# Variants of a minibinder against an Actinoplanes flavodoxin-like protein

The target was a flavodoxin-like domain-containing protein from Actinoplanes.

Target sequence: MKALVTYESIFGNTAVIARAIADGLRADFDVTVADVRTMPVIGDIDLLVVGAPTHAFSPSRPRTRAHATRKEATEARTAGVGVHAYLNYAPWLPGVHAAAFDTSMKMPSLPGSAARMADRRLRVLGCHMAGAPESFHVAAMSGPLVDGEPERAYRWARTLAEAVLTARRPTLLGLATVGSPGGPSPHEAARA

Starting binder: MAKKFSKKEREEIADKFVALFGSEDIIKRNKIPPGANTVEEFRKRINAFLDQMEKEYEKRMKK

This is the structural model for those sequences.
Amino acid sequence: MKALVTYESIFGNTAVIARAIADGLRADFDVTVADVRTMPVIGDIDLLVVGAPTHAFSPSRPRTRAHATRKEATEARTAGVGVHAYLNYAPWLPGVHAAAFDTSMKMPSLPGSAARMADRRLRVLGCHMAGAPESFHVAAMSGPLVDGEPERAYRWARTLAEAVLTARRPTLLGLATVGSPGGPSPHEAARA
Amino acid sequence: MAKKFSKKEREEIADKFVALFGSEDIIKRNKIPPGANTVEEFRKRINAFLDQMEKEYEKRMKK
Repeated sequence: MKALVTYESIFGNTAVIARAIADGLRADFDVTVADVRTMPVIGDIDLLVVGAPTHAFSPSRPRTRAHATRKEATEARTAGVGVHAYLNYAPWLPGVHAAAFDTSMKMPSLPGSAARMADRRLRVLGCHMAGAPESFHVAAMSGPLVDGEPERAYRWARTLAEAVLTARRPTLLGLATVGSPGGPSPHEAARA
Repeated sequence: MAKKFSKKEREEIADKFVALFGSEDIIKRNKIPPGANTVEEFRKRINAFLDQMEKEYEKRMKK
């Protein structure tokens, strides 16, 4: 099976998470990891994972300005837009499994989560979502990642792999009509 | 709905991605990944991506 993990990263934190996700997928997938700025061709893949940083859209927060230079703060305010634009021109992807993640400061609920926006776009492209959008936390806008988040990303990737493998495995129900999990297929039910 | 990009649409889309990813300010600070050192090279990559989108769309519409 093939997977593409593509991402947008300003400060490197999203790239670290993307690599941890790829490592978690490599037991079951041939994984390509690509910065979204390379405009990676999606091609014939089984799983597409997309990630971007989420930053507060309220630039008046003093902590945000205190942790980054003016230039970095300006670039951070545009983070996630590149992945959104990339997905707007991605091909129709029926039969492709997908998942979205972001890196963000742990903040009161923000309506503009990059992971949620990417998840919505992937659904419009016809993807079967392998999991809910997920956030991995940074201590400050430029980092570092909160301790344990790369390991959590690895484990999250393993849940995605399991979901794809389960969805691709034909069940005994796929060979028969309506069978309950506790019963045989209808054409086998005559023996029970 | 066939999704073929007109010549005008391709130019508009390429301009958008150049503004997002490949402007000289962004290129100088964020270093373009291997395979593009100029805006012109970056436009070629954008068009290759759009070519693939059209090919994948056509492939799926044949069924």

All structures, and all effects on binding reported here, were computational estimates rather than measurements.

## F21H/R60Y

When F21H/R60Y was introduced into the starting binder, predicted binding was greatly weakened. Binder F21 in helix 1 had rested against target V36, R37, M39 and G82, while R60 in helix 3 had packed against target W92 and hydrogen-bonded to its backbone. The mutant could not be placed reliably, perhaps because histidine was too polar for the F21 site.

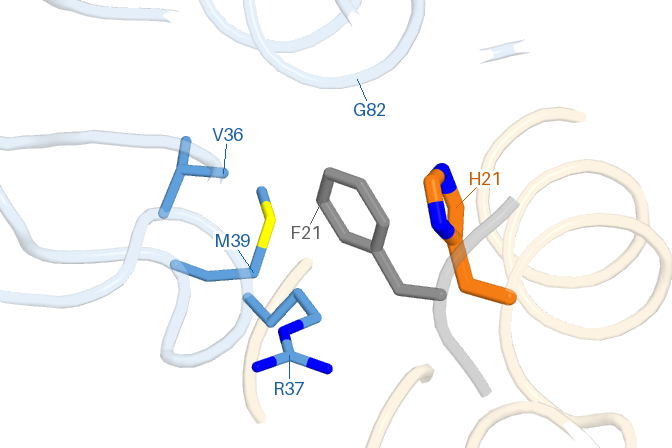
F21H overlaid on the earlier pose, with the old side chain gray, the new one orange and target V36, R37, M39 and G82 blue. The close-ups each come from a single predicted structure, whose polar contacts are dashed; the description keeps to bonds found in a majority of the models.

## F17V/F21I

The F17V/F21I mutant was expected to bind far more weakly than the running best. Binder F17, a turn from F21, had covered target M39, A85, Y86 and Y89. No dependable complex emerged, suggesting that smaller, branched side chains could not replace both rings.

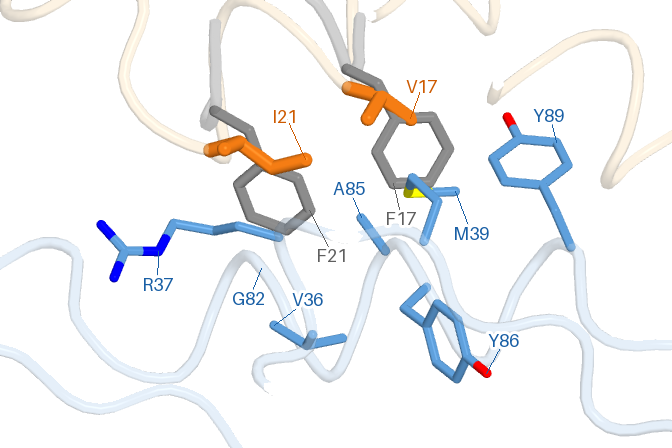
F17V/F21I overlaid on the earlier pose, near target V36, M39, Y86 and Y89.

## K16R/R45L

Next came K16R/R45L, which badly hurt predicted binding. Binder K16 in helix 1 had only grazed target A85, N88 and Y89, whereas R45 in helix 3 had leaned on target T38. Leucine may have suited that polar neighbour poorly, but the docking was too uncertain to tell.

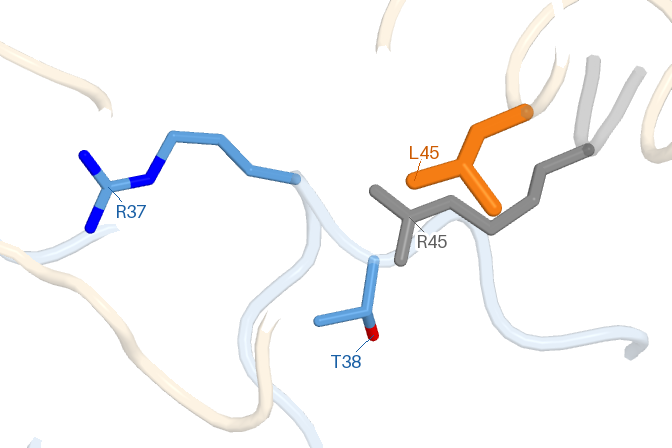
R45L beside target R37 and T38.

## F42E/K59R

With F42E/K59R, modelled affinity fell far below the running best. In helix 3, binder F42 had contacted target M39, and K59 had brushed target D44. The mutant had no credible binding mode. A carboxylate beside nonpolar methionine seemed a likelier cause than the conservative K59R.

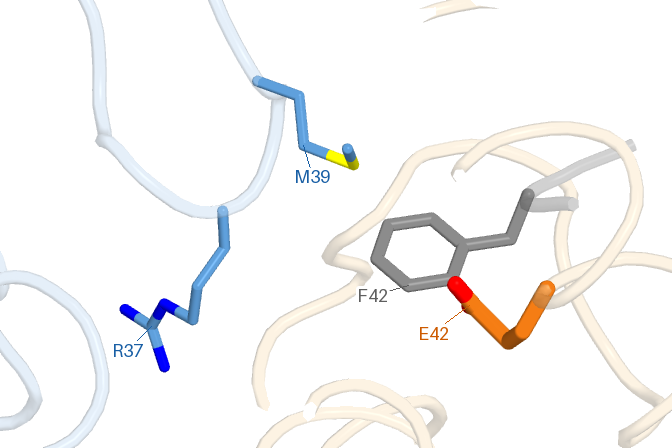
F42E beside target R37 and M39.

## R29K/F42M

Binding was evaluated for R29K/F42M and predicted to suffer greatly. Binder R29 in helix 2 had made no lasting target contact, and the mutant's position was unresolved. Methionine kept position 42 nonpolar, so the ring's shape may also have mattered, for covering target M39 or supporting the binder's fold.

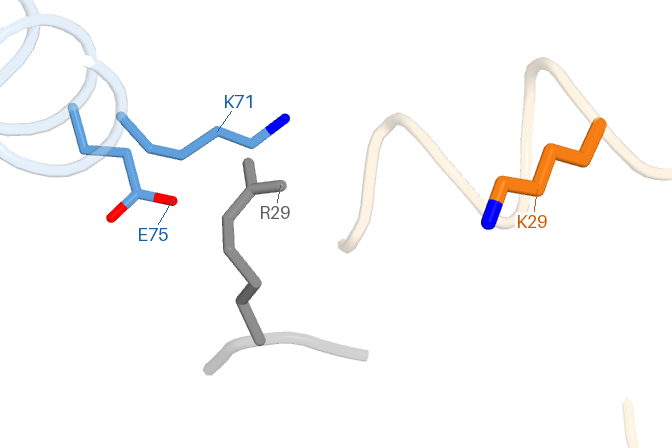
R29K overlaid on the earlier pose, with target K71 and E75.

## F17Y/K31P

Introducing F17Y/K31P sharply weakened computed binding. No reliable complex was found. Tyrosine added a hydroxyl to the binder ring lying against target M39 and Y86, possibly at a desolvation cost. Proline could also have distorted the binder loop, where K31 had skimmed target R37.

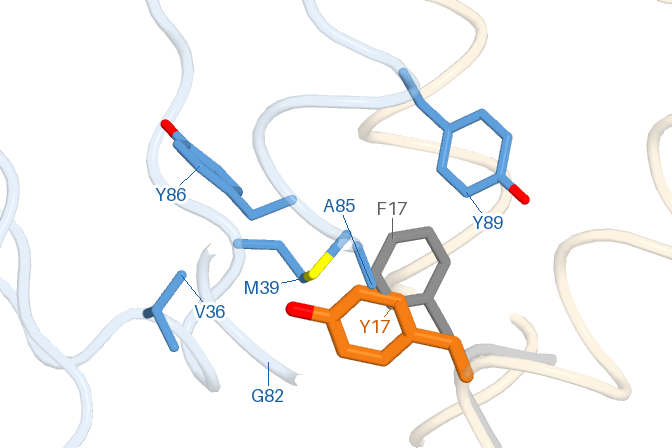
F17Y among target M39, A85, Y86 and Y89.

## K16L/I46V

The K16L/I46V mutant was predicted to bind more weakly than the running best. Both binder residues had been marginal, K16 near target Y89 and I46, in helix 3, near target M39. The mutant could not be docked with confidence, and these faint contacts did not explain the loss.

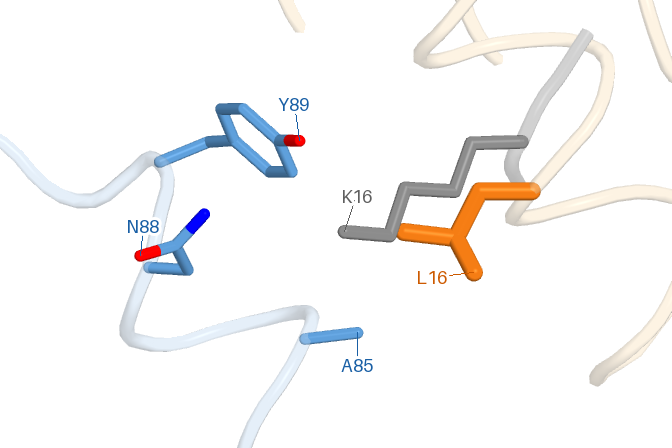
K16L beside target A85, N88 and Y89.

## P34G/I46V

Next was P34G/I46V, which helped predicted binding. Binder V46 settled against target M39, and loop residue G34 lightly met target T38, where proline had made no steady contact. Binder I32 gained packing on target D35 and R37, and Q52 hydrogen-bonded to the target G43 backbone, although R45 stopped packing against target T38.

A more flexible loop may have allowed closer seating, but neither change was tested alone. Both were carried forward as the running best.

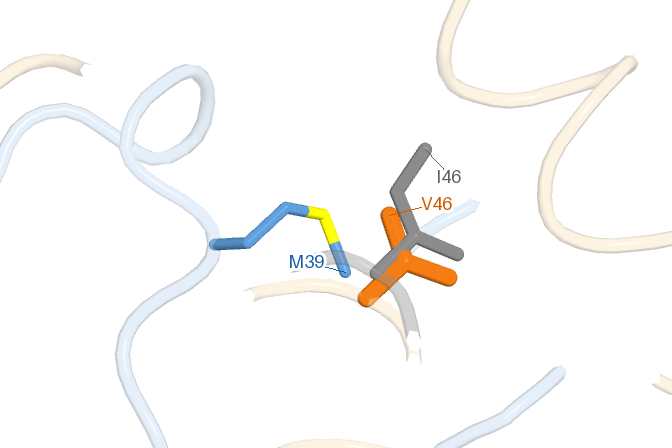
I46V beside target M39.

## I13Y/Q52L

For I13Y/Q52L, computed affinity was far below the running best. Binder Y13 in helix 1 kept isoleucine's contact with target Y89 and added a hydrogen bond to the target A85 backbone. In helix 3, L52 touched target V41 but could not make glutamine's hydrogen bonds to the backbone of target I42 and G43. Binder F21 also lost target M39, and F49 lost target I42, so the new contacts apparently did not compensate for disturbed central packing.

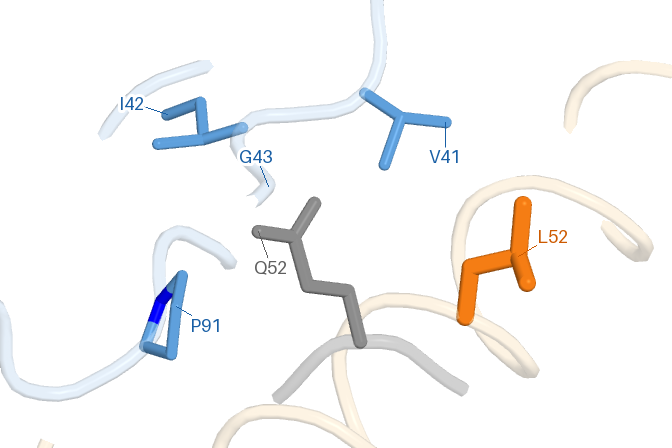
Q52L beside target V41, I42, G43 and P91.

## I13A/F21Y

Binding was modelled for I13A/F21Y, which hurt it. Binder A13 still reached target Y89. Y21 hydrogen-bonded to target E8 and the G82 backbone, but the binder shifted, and both Y21 and V46 lost target M39. The polar gains may have come at the expense of more useful nonpolar packing.

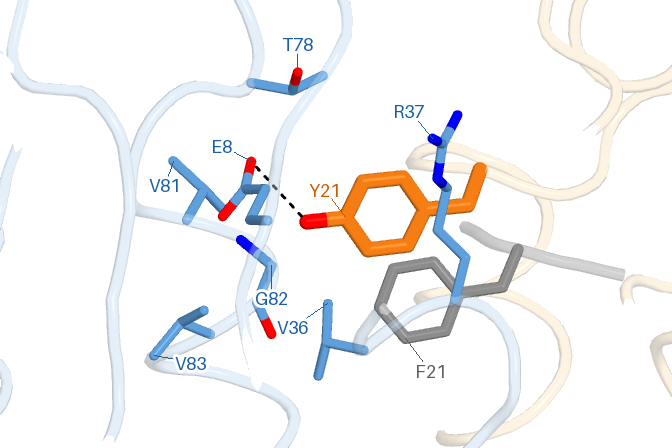
F21Y among target E8, V36, R37 and G82.

## L20N/R60E

When L20N/R60E entered the running best, predicted binding weakened severely. Binder L20 in helix 1 had lain loosely by target V81 and A85, and R60 against target W92. No trustworthy arrangement remained. Asparagine may have suited the nonpolar patch poorly, and glutamate lacked arginine's favourable interaction with aromatic rings.

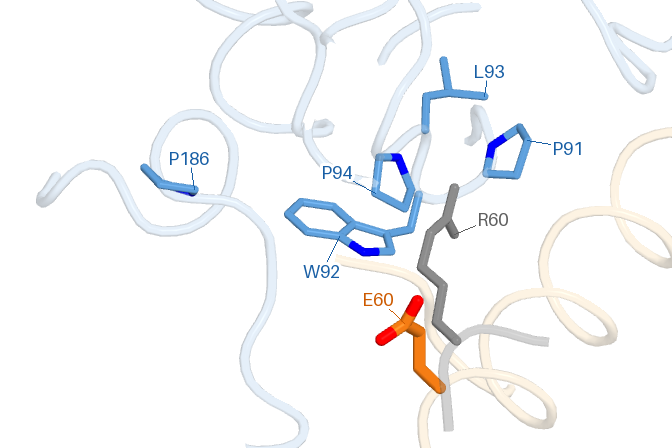
R60E near target P91, W92 and P94.

## F21V/L50R

The F21V/L50R mutant was expected to show much weaker binding than the running best. Its placement was uncertain. Valine probably could not fill the F21 site between target V36, M39 and G82, while arginine added charge in helix 3 where binder L50 had just reached target Y89.

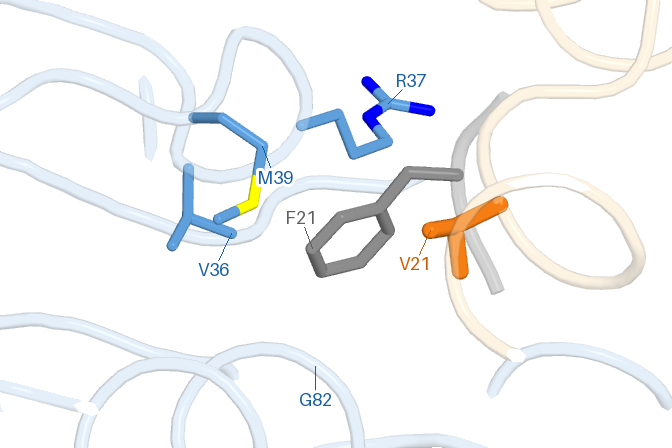
F21V overlaid on the earlier pose, with target V36, R37, M39 and G82.

## N30D/M53T

Then came N30D/M53T, which improved modelled binding. In helix 2, binder D30 turned a glancing contact with target R37 into a salt bridge. In helix 3, T53 traded methionine's packing on target Y89 for a hydrogen bond to its backbone, while nestling against target A90 and P91. Either polar pairing could have contributed, and both changes joined the running best.

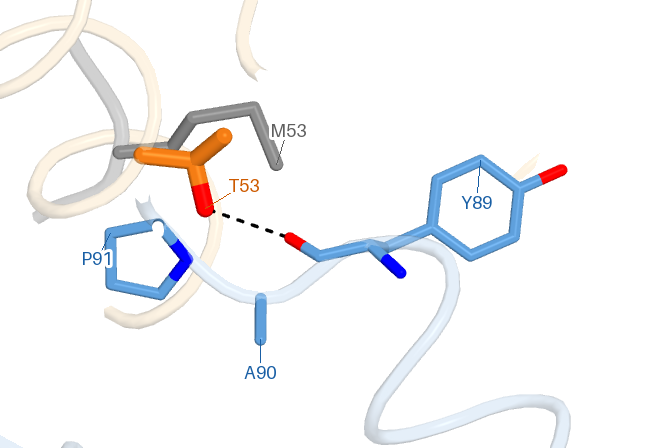
M53T beside target Y89, A90 and P91.

## F17R/F49Y

With F17R/F49Y, predicted affinity was lowered relative to the running best. Binder R17 hydrogen-bonded to the target A85 backbone but gave up target M39, Y86 and Y89. Y49 in helix 3 hydrogen-bonded to the target Y86 backbone but lost target I42 and Y89. These bonds seemingly did not repay the lost hydrophobic coverage.

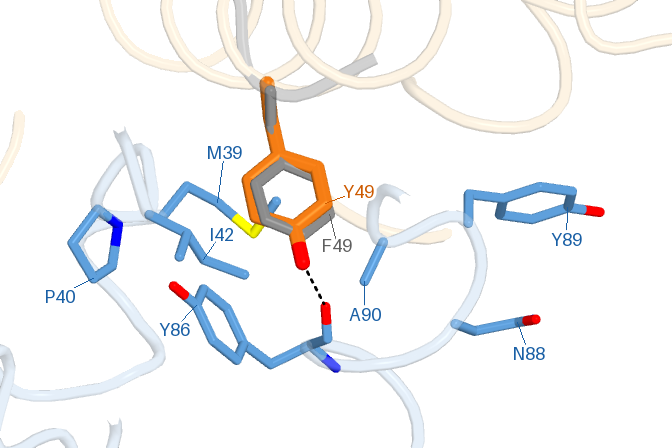
F49Y among target M39, I42, Y86, Y89 and A90.

## K16R/F49K

Binding was computed for K16R/F49K, which hurt it greatly. Binder R16, like lysine, scarcely reached target Y89. K49 retained only target M39, losing I42, Y86, Y89 and A90. Replacing this central ring with a charge was the likelier cause, and new contacts from binder Y57 to target P91 and W92 did not rescue the mutant.

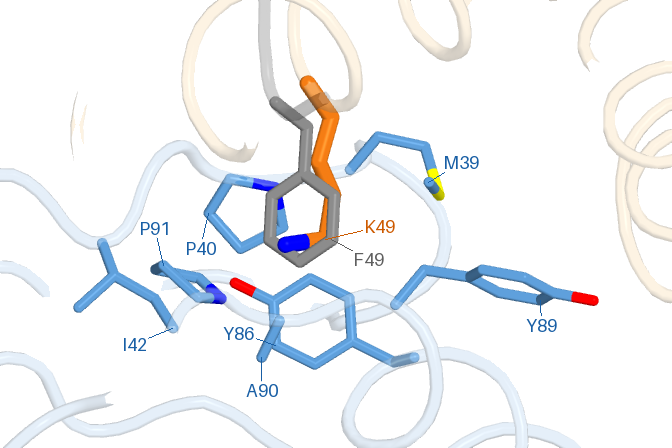
F49K among target M39, I42, Y86, Y89 and A90.

## K16V/L20W

Adding K16V/L20W to the running best weakened predicted binding. Binder W20 sat more firmly on target V81 than leucine had, but V16 made no persistent contact and Q52 lost target P91. These small differences offered no clear explanation.

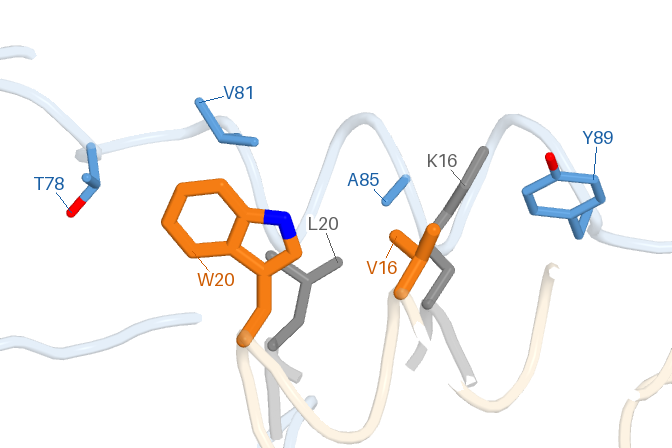
K16V/L20W near target T78, V81, A85 and Y89.

## K16M/F17H

The K16M/F17H mutant was predicted to bind far more weakly than the running best. Binder M16 gained packing against target Y89. H17 kept target M39 and Y89 but lost A85 and Y86, and binder F21 lost target V36. The smaller, more polar ring probably filled this site less well.

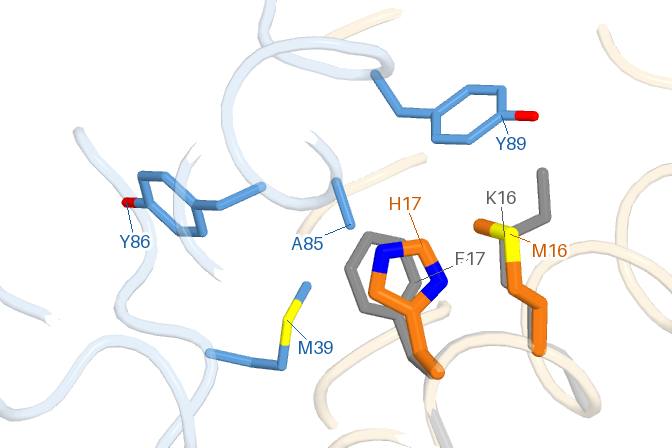
K16M/F17H beside target M39, A85, Y86 and Y89.

## F21Y/Q52L

Next came F21Y/Q52L, which hurt computed binding. Binder L52 kept glutamine's contact with target P91 and added I42. Y21 kept target V36, R37 and G82 but again lost M39, suggesting that the hydroxyl displaced the ring.

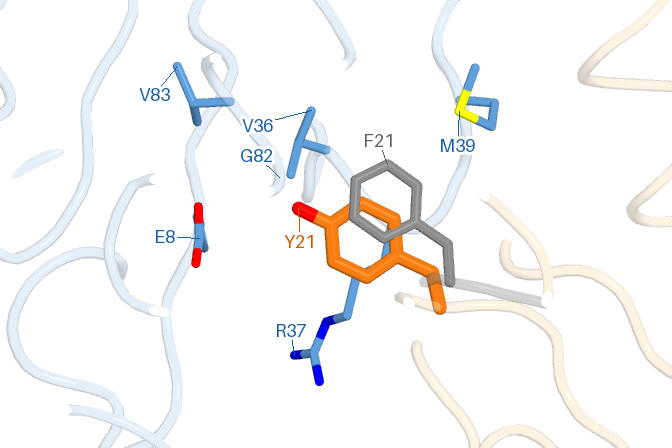
F21Y among target E8, V36, R37, M39 and G82.

## The overall best and what the target wants

The overall best carried N30D/P34G/I46V/M53T and was predicted to bind far better than the start, with a confidently modelled interface.

Final sequence: MAKKFSKKEREEIADKFVALFGSEDIIKRDKIPGGANTVEEFRKRVNAFLDQTEKEYEKRMKK

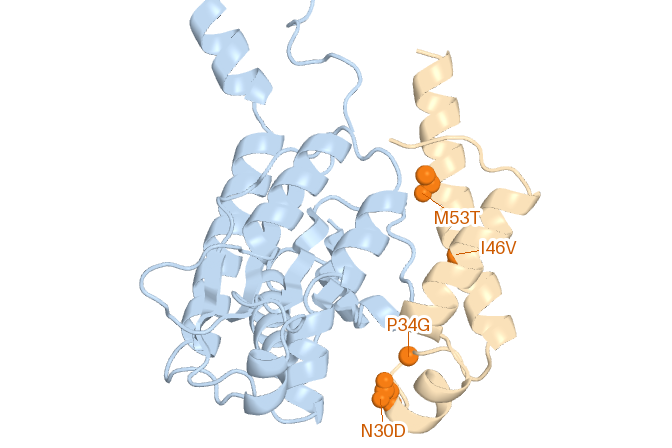
The whole final complex, with the target pale blue, the binder pale orange and side chains differing from the start as orange spheres.

The predictions favoured a hydrophobic centre around target M39, Y86 and Y89, built from binder phenylalanines 17, 21, 42 and 49 and flanked by I13 and V46. At the rim, they favoured an acid at 30 facing target R37, glycine at loop position 34, and a small hydrogen-bond donor at 53 near the target Y89 backbone. Binder R45, Q52 and R60 were retained against target T38, P91 and W92, respectively.

Because changes came in pairs, individual preferences remained inferences. The predictions argued against shrinking the central phenylalanines or making them charged or more polar, even with tyrosine, and larger side chains at 13 and 20 brought no evident benefit. New polar contacts were favoured where they left the packing around target M39 intact.